The target is a methyltransferase type 12 domain-containing protein from Nitrospinota, possibly just one domain of it. The site is a mainly helical surface with adjoining loops and a short stretch of strand.

Target sequence: MDQYTNSTVFSDKVPMPKSFDSYSKNYNERVNNAIRQTGYDVDNLVSAKLYKLRSLFPSLLEKPFRLLDFGCGVGNLYRQVADFLPTAIYTGVDPSKDSILKARSRYHRDADFQEHDSKEWEAKGYDLVFSAGVFHHIPHAEHIRLINKLSSLLNKGGRLVIWEHNPLNPITQKIVKDCPFDEDAVLVPSKDLESHFTQVPLSNVQIIYTTFFPKFLSALNFMDPYLGWLPFGGQYLVTGQKN

The binder is a 126-residue nanobody, starting from this sequence: QVQLVESGGGSVQAGGSLRLSCAASGNISSFRAMGWFRQAPGKEREGVAALFIKFGDTYYADSVKGRFTVSLDNAKNTVYLQMNSLKPEDTALYYCAASDYHPGARRFSTEGYDYWGQGTQVTVSA

Predicted complex (target, then binder):
């Protein structure tokens, strides 16, 4: 007999990291310390992600669209999202109550910040679901379940984007090793996430590698759009579109 | 301390054009968004155009798309609304608005903006 009946269904709980409550007060400072060797800070990395999303999905700029920021932390993406994606109707979700309280106190106007367990965010359909730096904190065996859940929240034609550190980049491995938020993190190969995307009802699945140059070589960043196929970027994203 | 002053309103026949100006007392580039609103007699104030400063993105209400154009002149610290192919239903008091933060989905809502001008009248006769 199957030991797991209805309790193995994803409806009970969405996997999320739970180790960040004690760090939410100093989140940006701790991340900035971990990435110091690159010359970048949290704001630079957020800007780069938003710029890439704007360039990848220009049709989103035409009319209002719903954006889910899965694992939003203290709201670093929200702080800049309107400047790059002015049509976005933002919802941020995170398992850290302290992070959500801090995000709400910083950005109380127009922003919908929710605790993961509130479940209200799951009742909406989204046109873009974005997750950065979440999957390396979730057991890899749970990734397919989470991807299936996130894709189920998409409206027709909506897109799932997962942005992660690239384990093929040795500087990235060092930064993750030195970061206290990442002490139990396991880096996620891009091909593993791509494989999961092909197992759910998503089409046009792509891997795009990013973040090729440290800040002191940032004049070379104009080359980044042409290097997305090269698997040695510091980070990568996987994207898929709901049929 | 922010002051917005609209000008350029007036009377025009249907099919005509007007250009509204909104001069700001402070540095306009310090805002994240600028908007144009209008209020016809007996109606609520409605947004007609929005300009977001960082990338110059512009958005228009469906009723004015293709006819109205919002633009920014940083050197003159002024936002313009060029109104072409005017219709009698465009008759309204037109307001300039600005916000220190991005209005997001409220770009055509009065709640999305913190600073307001006094308005300039536009009258379009049949």
């Amino acid at each position: 007999m199957d030991q797991y009946t209805n309790s193995t269904v994803f409806s009970d709980k969405v996997p999320m990291p739970k180790s960040f409550d004690s760090y939410s007060k100093n989140y940006n400072e701790r991340v900035n310390n971990a990435i110091r060797q690159t010359g970048y800070d949290v704001d630079n990395l957020v800007s780069a992600k938003l710029y890439k999303l704007r360039s990848l999905f220009p049709s989103l700029l035409e009319k209002p669209f719903r954006l889910l920021d899965f694992g939003c932390g203290v709201g670093n993406l929200y702080r800049q999202v309107a400047d790059f994606l002015p049509t976005a109707i933002y919802t941020g979700v995170d398992p850290s109550k302290d992070s959500i309280l801090k995000a709400r106190s910083r950005y109380h106007r127009d922003a919908d910040f929710q605790e993961h367990d509130s479940k209200e965010w799951e009742a909406k359909g989204y046109d873009l679901v974005f997750s950065a730096g979440v999957f390396h904190h979730i057991p890899h065996a749970e990734h397919i379940r989470l991807i299936n859940k996130l894709s189920s929240l998409l409206n027709k034609g909506g897109r799932l984007v997962i942005w992660e550190h690239n384990p093929l980049n040795p500087i990235t491995q060092k930064i993750v090793k030195d970061c206290p938020f990442d002490e139990d993190a396991v880096l996620v190969p891009s091909k593993d996430l791509e494989s999961h995307f092909t197992q759910v009802p998503l089409s046009n699945v792509q891997i795009i590698y990013t973040t090729f140059f440290p800040k002191f070589l940032s004049a070379l960043n104009f080359m980044d759009p042409y290097l997305g196929w090269l698997p040695f970027g510091g980070q990568y994203l996987v994207t898929g579109q709901k049929n | 301390q922010v002051q917005l002053v609209e000008s350029g309103g007036g009377s025009v026949q249907a099919g005509g054009s007007l250009r509204l100006s909104c001069a700001a007392s402070g540095n306009i580039s310090s805002f994240r968004a600028m908007g144009w609103f209008r209020q016809a007699p007996g109606k609520e104030r409605e947004g007609v155009a929005a300009l977001f400063i960082k990338f110059g993105d512009t958005y228009y209400a469906d009723s004015v798309k293709g006819r109205f154009t919002v633009s920014l002149d940083n050197a003159k610290n002024t936002v313009y609304l060029q109104m072409n192919s005017l219709k009698p239903e465009d008759t309204a008091l037109y307001y300039c608005a600005a916000s220190d933060y991005h209005p997001g989905a409220r770009r055509f809502s009065t709640e999305g903006y913190d600073y307001w001008g006094q308005g300039t009248q536009v009258t379009v006769s049949a």

All structures and changes in binding here come from computation, with nothing measured at the bench. Residues are numbered sequentially along each chain, not by an antibody scheme. Each variant is made from, and compared with, the best design so far, called the template.

## Variant 1: K54Y/G104H/Y113D

The binder's Lys54, in CDR2, rests against target Asp83 and Phe84. In CDR3, Gly104 grazes target Pro86, while Tyr113 has no lasting contact. Would you expect K54Y/G104H/Y113D to destabilise the complex?

Result: Yes, it is predicted to be greatly destabilised. No reliable binding geometry emerges, so contacts cannot show which mutation is responsible.

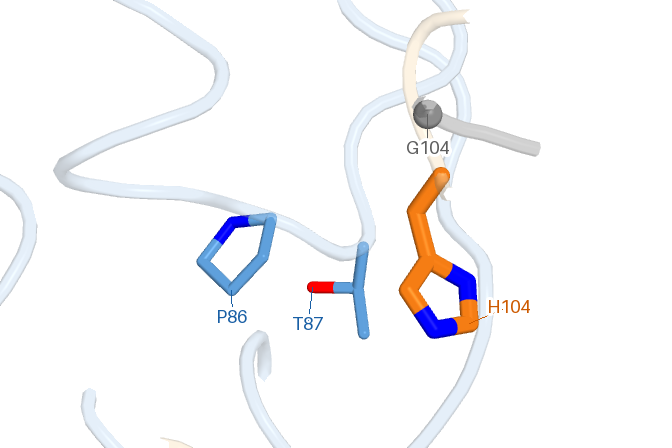
G104H overlaid on the template's pose near target Pro86 and Thr87, with the old side chain gray, the new one orange and target residues blue. Here and below, any dashes link polar atoms that lie close in one sampled model; the text counts only contacts that most of the models share.

## Variant 2: Y59D

Tyr59, in CDR2, hydrogen-bonds to the backbone of target Leu61 and lies against Pro86 and Thr87. Will the target be bound less tightly after Y59D?

Result: Yes, far less tightly, according to the prediction. The binder can no longer be placed with confidence. Aspartate probably lacks both the reach for that hydrogen bond and the surface to cover the proline.

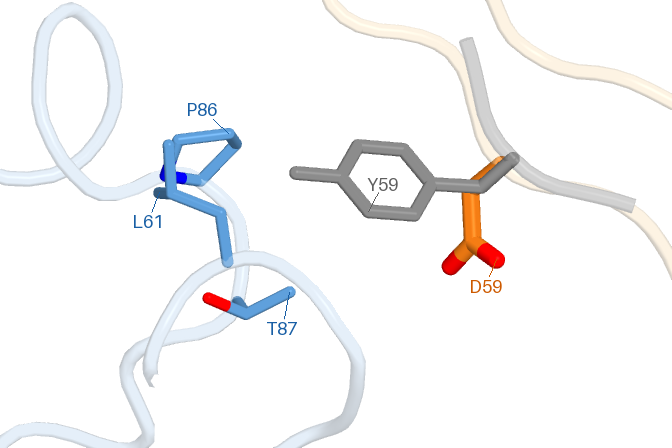
Y59D beside target Leu61, Pro86 and Thr87.

## Variant 3: F52I/F55I/A105L

In CDR2, Phe52 meets target Pro86, and Phe55 nestles among target Tyr51, Arg54, Asp83 and Phe84. Ala105, in CDR3, brushes target Ile89. Is the nanobody a worse binder than the template after F52I/F55I/A105L?

Result: Yes, it is predicted to bind far worse, with no dependable pose. Branched side chains may be poor substitutes for flat rings, though the three effects cannot be separated.

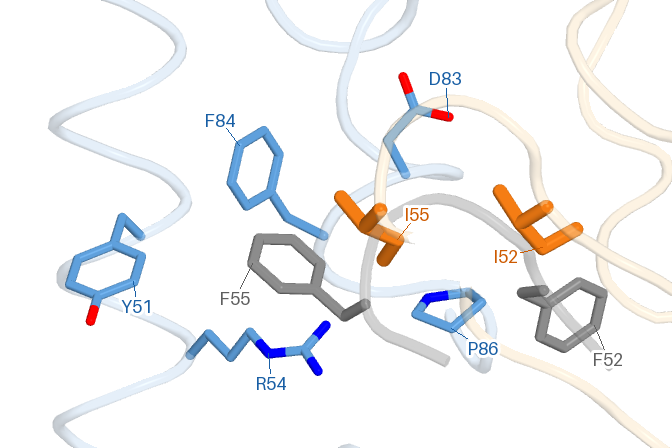
F55I and F52I with target Tyr51, Arg54, Asp83, Phe84 and Pro86.

## Variant 4: D57F/Y59F/Y101I

Asp57, in CDR2, forms a salt bridge with target Arg54 and touches Pro86. Binder Tyr59 hydrogen-bonds to target Leu61, while Tyr101, in CDR3, leans on and hydrogen-bonds to target Arg109. Does D57F/Y59F/Y101I favour or disfavour binding?

Result: It strongly disfavours modelled binding, and the pose becomes uncertain. Removing several polar interactions at once is a plausible cause.

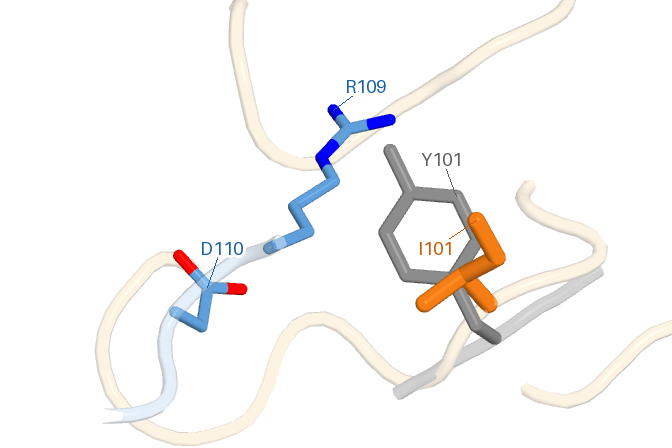
Y101I overlaid on the template's pose, near target Arg109 and Asp110.

## Variant 5: Y101N

Now binder Tyr101, the partner of target Arg109, changes alone. Does Y101N raise binding?

Result: It does, in the prediction, and this variant becomes the template. Asn101 makes no persistent contact, so new interactions do not explain the gain. Perhaps the smaller residue lets CDR3 settle more comfortably.

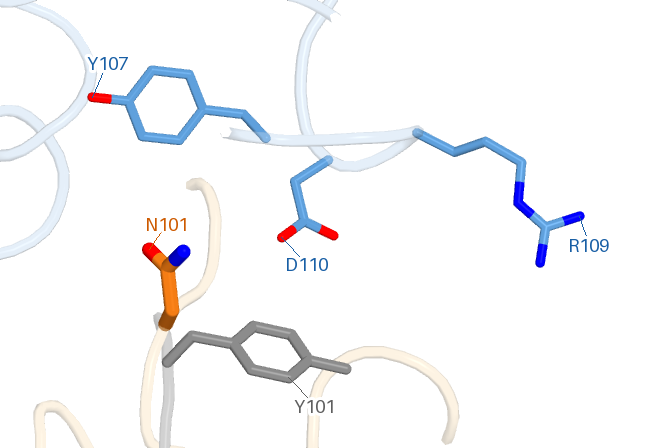
Y101N near target Tyr107, Arg109 and Asp110.

## Variant 6: D100S/G104A/A105I

In this template's CDR3, Asp100 and Ala105 have no consistent partner, and Gly104 skims target Pro86. Would you expect D100S/G104A/A105I to destabilise the complex?

Result: No, it is predicted to be stabilised, and all three mutations carry forward. The binder shifts, with Ala104 against target Tyr78 and Ile105 just reaching target Ala82. Binder Phe52 also gains contact with Ala82, and binder Arg107 lies on target Pro86 and hydrogen-bonds to its backbone. The added packing may help, but no single mutation can be credited.

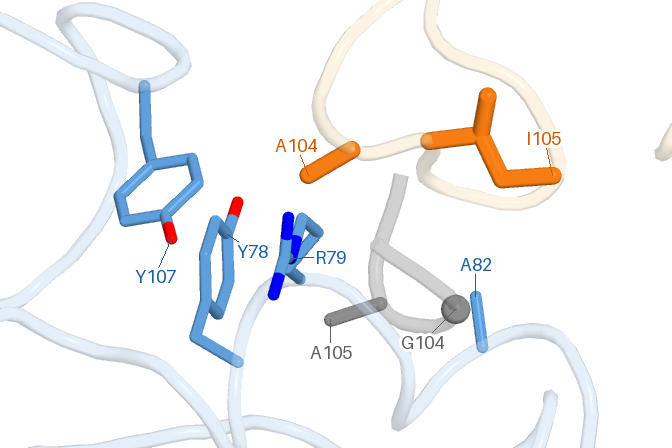
G104A and A105I near target Tyr78, Arg79, Ala82 and Tyr107, with the old binder overlaid on the new pose.

## Variant 7: Y59W

Binder Tyr59 still links the target's Leu61 backbone with Pro86 and Thr87. Will the target be held less tightly after Y59W?

Result: Yes, the computed hold is much weaker. Trp59 lies on target Lys63 and Pro64 instead, and binder Phe52 loses target Ala82. The larger ring apparently cannot reproduce tyrosine's fit and hydrogen bond.

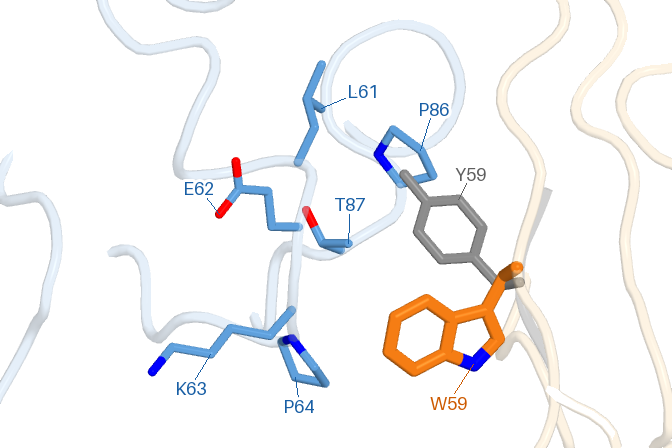
Y59W among target Leu61, Lys63, Pro64, Pro86 and Thr87.

## Variant 8: I105A/R107P

In CDR3, Ile105 lightly touches target Ala82, and Arg107 holds target Pro86 through packing and a backbone hydrogen bond. Is this a worse binder than the template after I105A/R107P?

Result: No, it is predicted to bind better and becomes the template. Ala105 and Pro107 make only glancing contacts, but the pose moves. Binder Arg32, Lys54 and Pro103 gain packing with target Ala82, Asp83 and Tyr78, respectively, while binder Phe52, Asp57 and Ala104 lose theirs with Ala82, Pro86 and Tyr78. Proline may stiffen the loop usefully, or alanine may give it room.

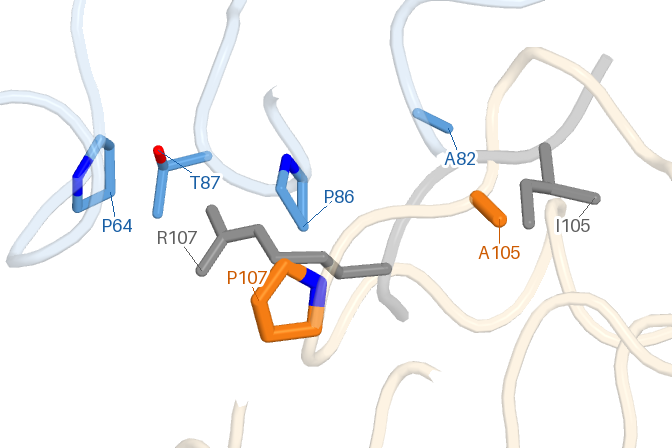
R107P and I105A near target Pro64, Ala82, Pro86 and Thr87.

## Variant 9: A105Y

The binder's restored Ala105 sits just within reach of target Ala82 and Pro86. Does A105Y favour or disfavour binding?

Result: It is predicted to disfavour binding heavily. Tyr105 only grazes those residues and target Asp110. Contacts explain little here, though the ring may disturb the loop without finding useful packing.

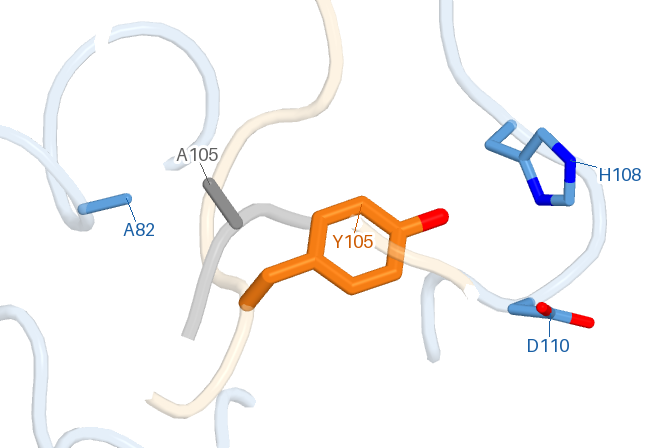
A105Y near target Ala82, His108 and Asp110.

## Variant 10: D57T

Binder Asp57 pairs its negative charge with target Arg54. Does D57T raise binding?

Result: It doesn't; it lowers predicted binding. Thr57 hydrogen-bonds to the same arginine, but a neutral hydroxyl probably replaces only part of the salt bridge's attraction.

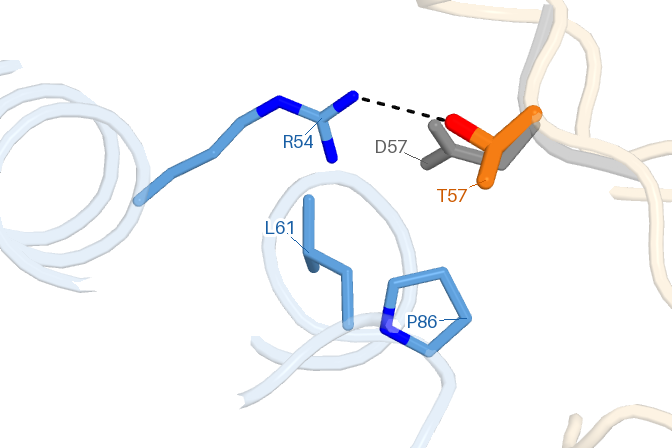
D57T beside target Arg54, Leu61 and Pro86.

## Variant 11: F52W/Y59L/E111R

Binder Phe52 and Tyr59 both touch target Pro86, while Glu111, in CDR3, lies near the similarly charged target Asp110. Would you expect F52W/Y59L/E111R to destabilise the complex?

Result: Yes, the modelled complex is much less stable. In a shifted pose, Trp52 stays on Pro86 and Arg111 forms a salt bridge with Asp110, but also approaches the target's positive Arg109. Leu59 touches target Pro64 and Thr87 without bonding to Leu61. Losing tyrosine may outweigh the new charge pair, though the effects are entangled.

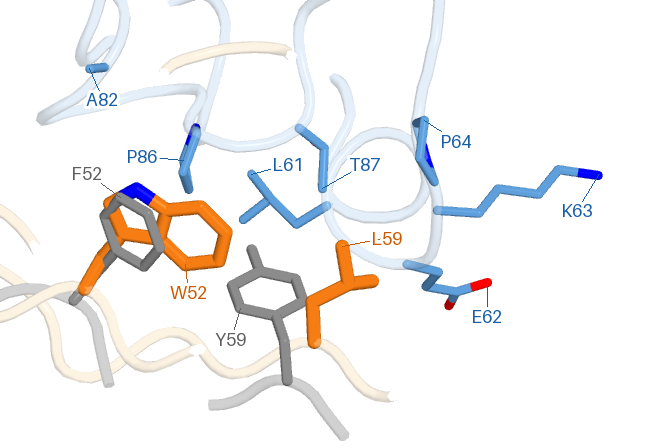
Y59L and F52W with target Leu61, Pro64, Ala82, Pro86 and Thr87.

## Variant 12: F55N

Binder Phe55 occupies the patch formed by target Tyr51, Arg54, Asp83 and Phe84. Will the target be bound less tightly after F55N?

Result: Yes, far weaker binding is expected, and no convincing pose remains. A small polar amide presumably cannot cover this partly aromatic surface.

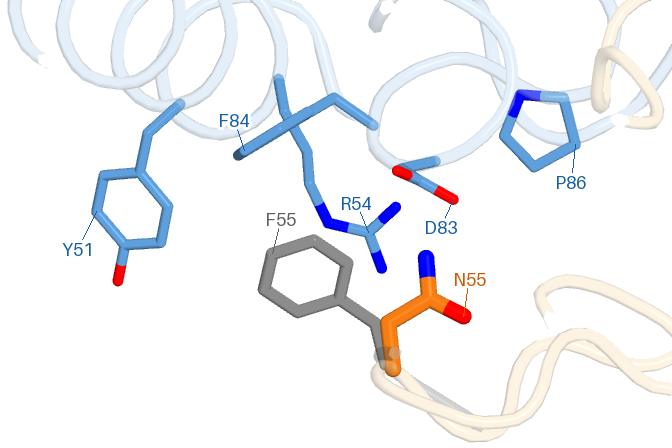
F55N overlaid on the template's pose, among target Tyr51, Arg54, Asp83 and Phe84.

## Variant 13: Y59Q

Binder Tyr59 offers a hydrogen bond to target Leu61 and a ring to Pro86 and Thr87. Does Y59Q make a worse binder than the template?

Result: Yes, predicted binding is far worse. The binder shifts, and Gln59 merely brushes Pro86 and Thr87, with no bond to Leu61. A flexible donor seems insufficient without a ring to position it and supply packing.

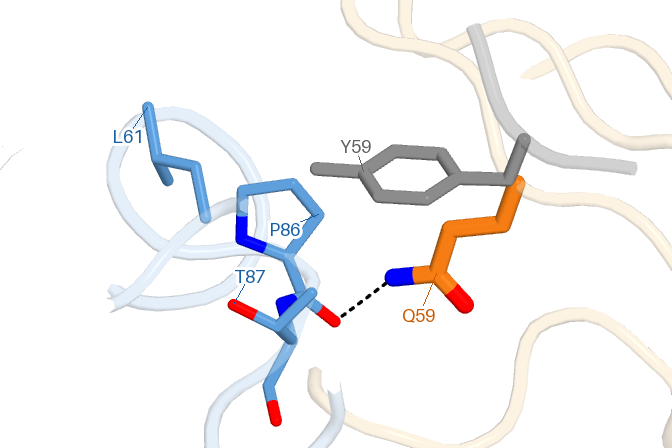
Y59Q beside target Leu61, Pro86 and Thr87.

## Variant 14: R32L/Y59K/P107E

Arg32, in CDR1, forms a salt bridge with target Asp83, lies against it and Ala82, and hydrogen-bonds to the Arg79 backbone. Binder Tyr59 bonds to target Leu61, and binder Pro107 skims target Pro86. Does R32L/Y59K/P107E favour or disfavour binding?

Result: It sharply disfavours computed binding, leaving no trustworthy pose. Losing Tyr59 could be enough, so the arginine's own contribution remains uncertain.

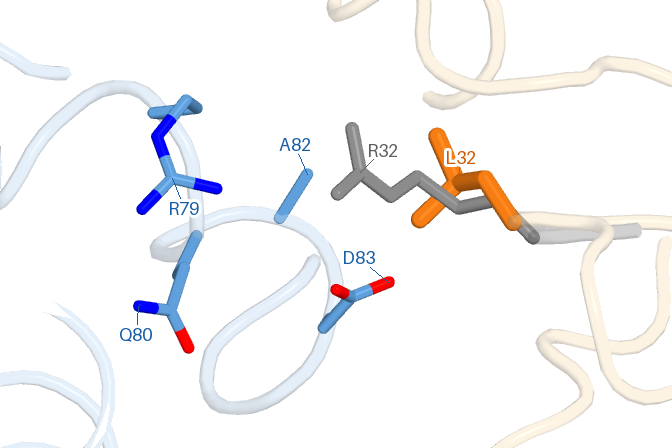
R32L near target Arg79, Gln80, Ala82 and Asp83.

## Variant 15: F52L/R106K

Binder Phe52 rests on target Pro86, and Arg106, in CDR3, on target Ile89. Does F52L/R106K raise binding?

Result: It doesn't; predicted binding falls steeply, and the binder's placement is unresolved. Hydrophobicity and charge are preserved, which suggests that shape matters at one or both positions.

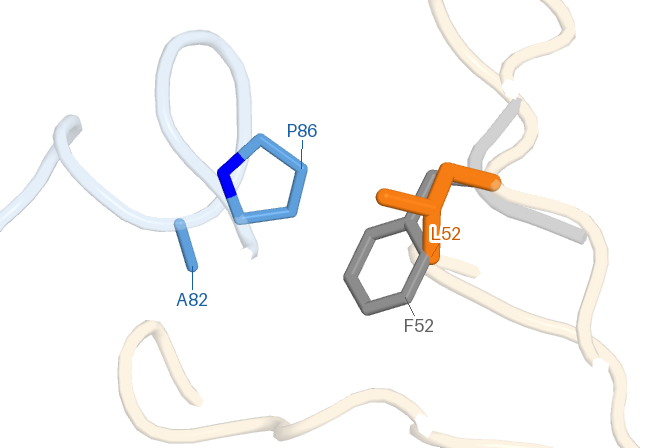
F52L beside target Ala82 and Pro86.

## Variant 16: F55Y/E111D

Binder Phe55 contacts target Tyr51, Arg54, Asp83 and Phe84, while binder Glu111 neighbours target Asp110. Would you expect F55Y/E111D to destabilise the complex?

Result: Yes, it is predicted to be destabilised. Tyr55 keeps the other contacts but loses Asp83, and Asp111 leaves the like charges close together. Binder Pro107 gains packing on target Pro86. The added hydroxyl may fit poorly, although neither mutation is tested alone.

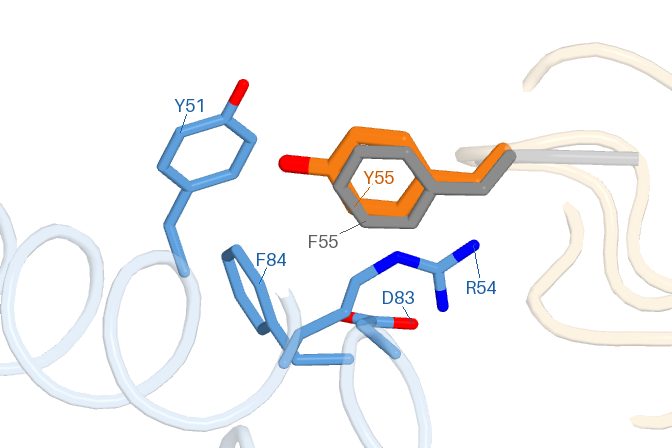
F55Y among target Tyr51, Arg54, Asp83 and Phe84.

## Variant 17: F55W/R106Y

Binder Phe55 sits in that same patch, and binder Arg106 lies along target Ile89. Will the target be bound less tightly after F55W/R106Y?

Result: Yes, much less tightly, as modelled. Trp55 trades packing on target Asp83 for a hydrogen bond to its backbone, and Tyr106 touches target Thr87 and Ile89. These contacts do not readily explain so large a loss; extra bulk or the missing positive charge may contribute.

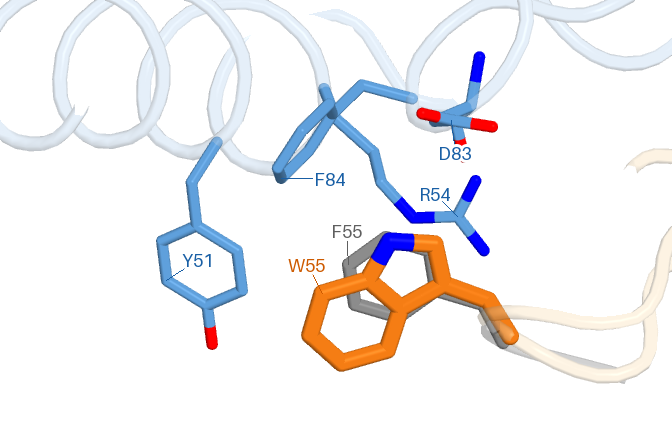
F55W among target Tyr51, Arg54, Asp83 and Phe84.

## What the target wants

The best design is variant 8, which carries D100S/Y101N/G104A/R107P relative to the start. It is predicted to bind far better than the starting nanobody, with a confidently modelled interface.

Final sequence: QVQLVESGGGSVQAGGSLRLSCAASGNISSFRAMGWFRQAPGKEREGVAALFIKFGDTYYADSVKGRFTVSLDNAKNTVYLQMNSLKPEDTALYYCAASSNHPAARPFSTEGYDYWGQGTQVTVSA

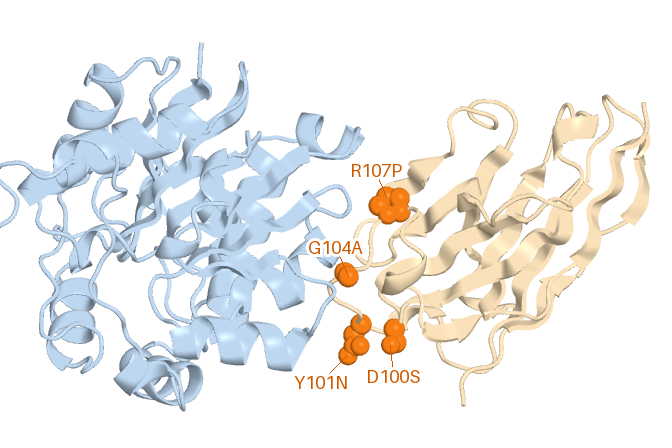
The final complex, with the target pale blue, the binder pale orange and side chains that differ from the start as orange spheres.

The predictions favour keeping the binder's CDR2 intact. Position 59 suits tyrosine, whose ring covers target Pro86 and Thr87 while it hydrogen-bonds to the Leu61 backbone. Position 55 suits phenylalanine against target Tyr51, Arg54, Asp83 and Phe84, and position 57 suits aspartate opposite target Arg54. Single mutations support all three. Binder Phe52 on target Pro86, Arg32 and Lys54 around target Asp83, and Arg106 on target Ile89 also look worth keeping, though they change only in combinations.

The predicted gains all come from mutations in CDR3, which ends up with compact residues: Ser100, Asn101, Ala104, Ala105 and Pro107. In that arrangement, binder Pro103 lies against target Tyr78 and Tyr107, the backbone of binder Ala104 hydrogen-bonds to target Tyr78, and binder His102 hydrogen-bonds to target Asp110. The predictions argue against a large ring at binder position 105, against neutralising Asp57, and against replacing the CDR2 aromatics at 52, 55 and 59, even with other aromatics.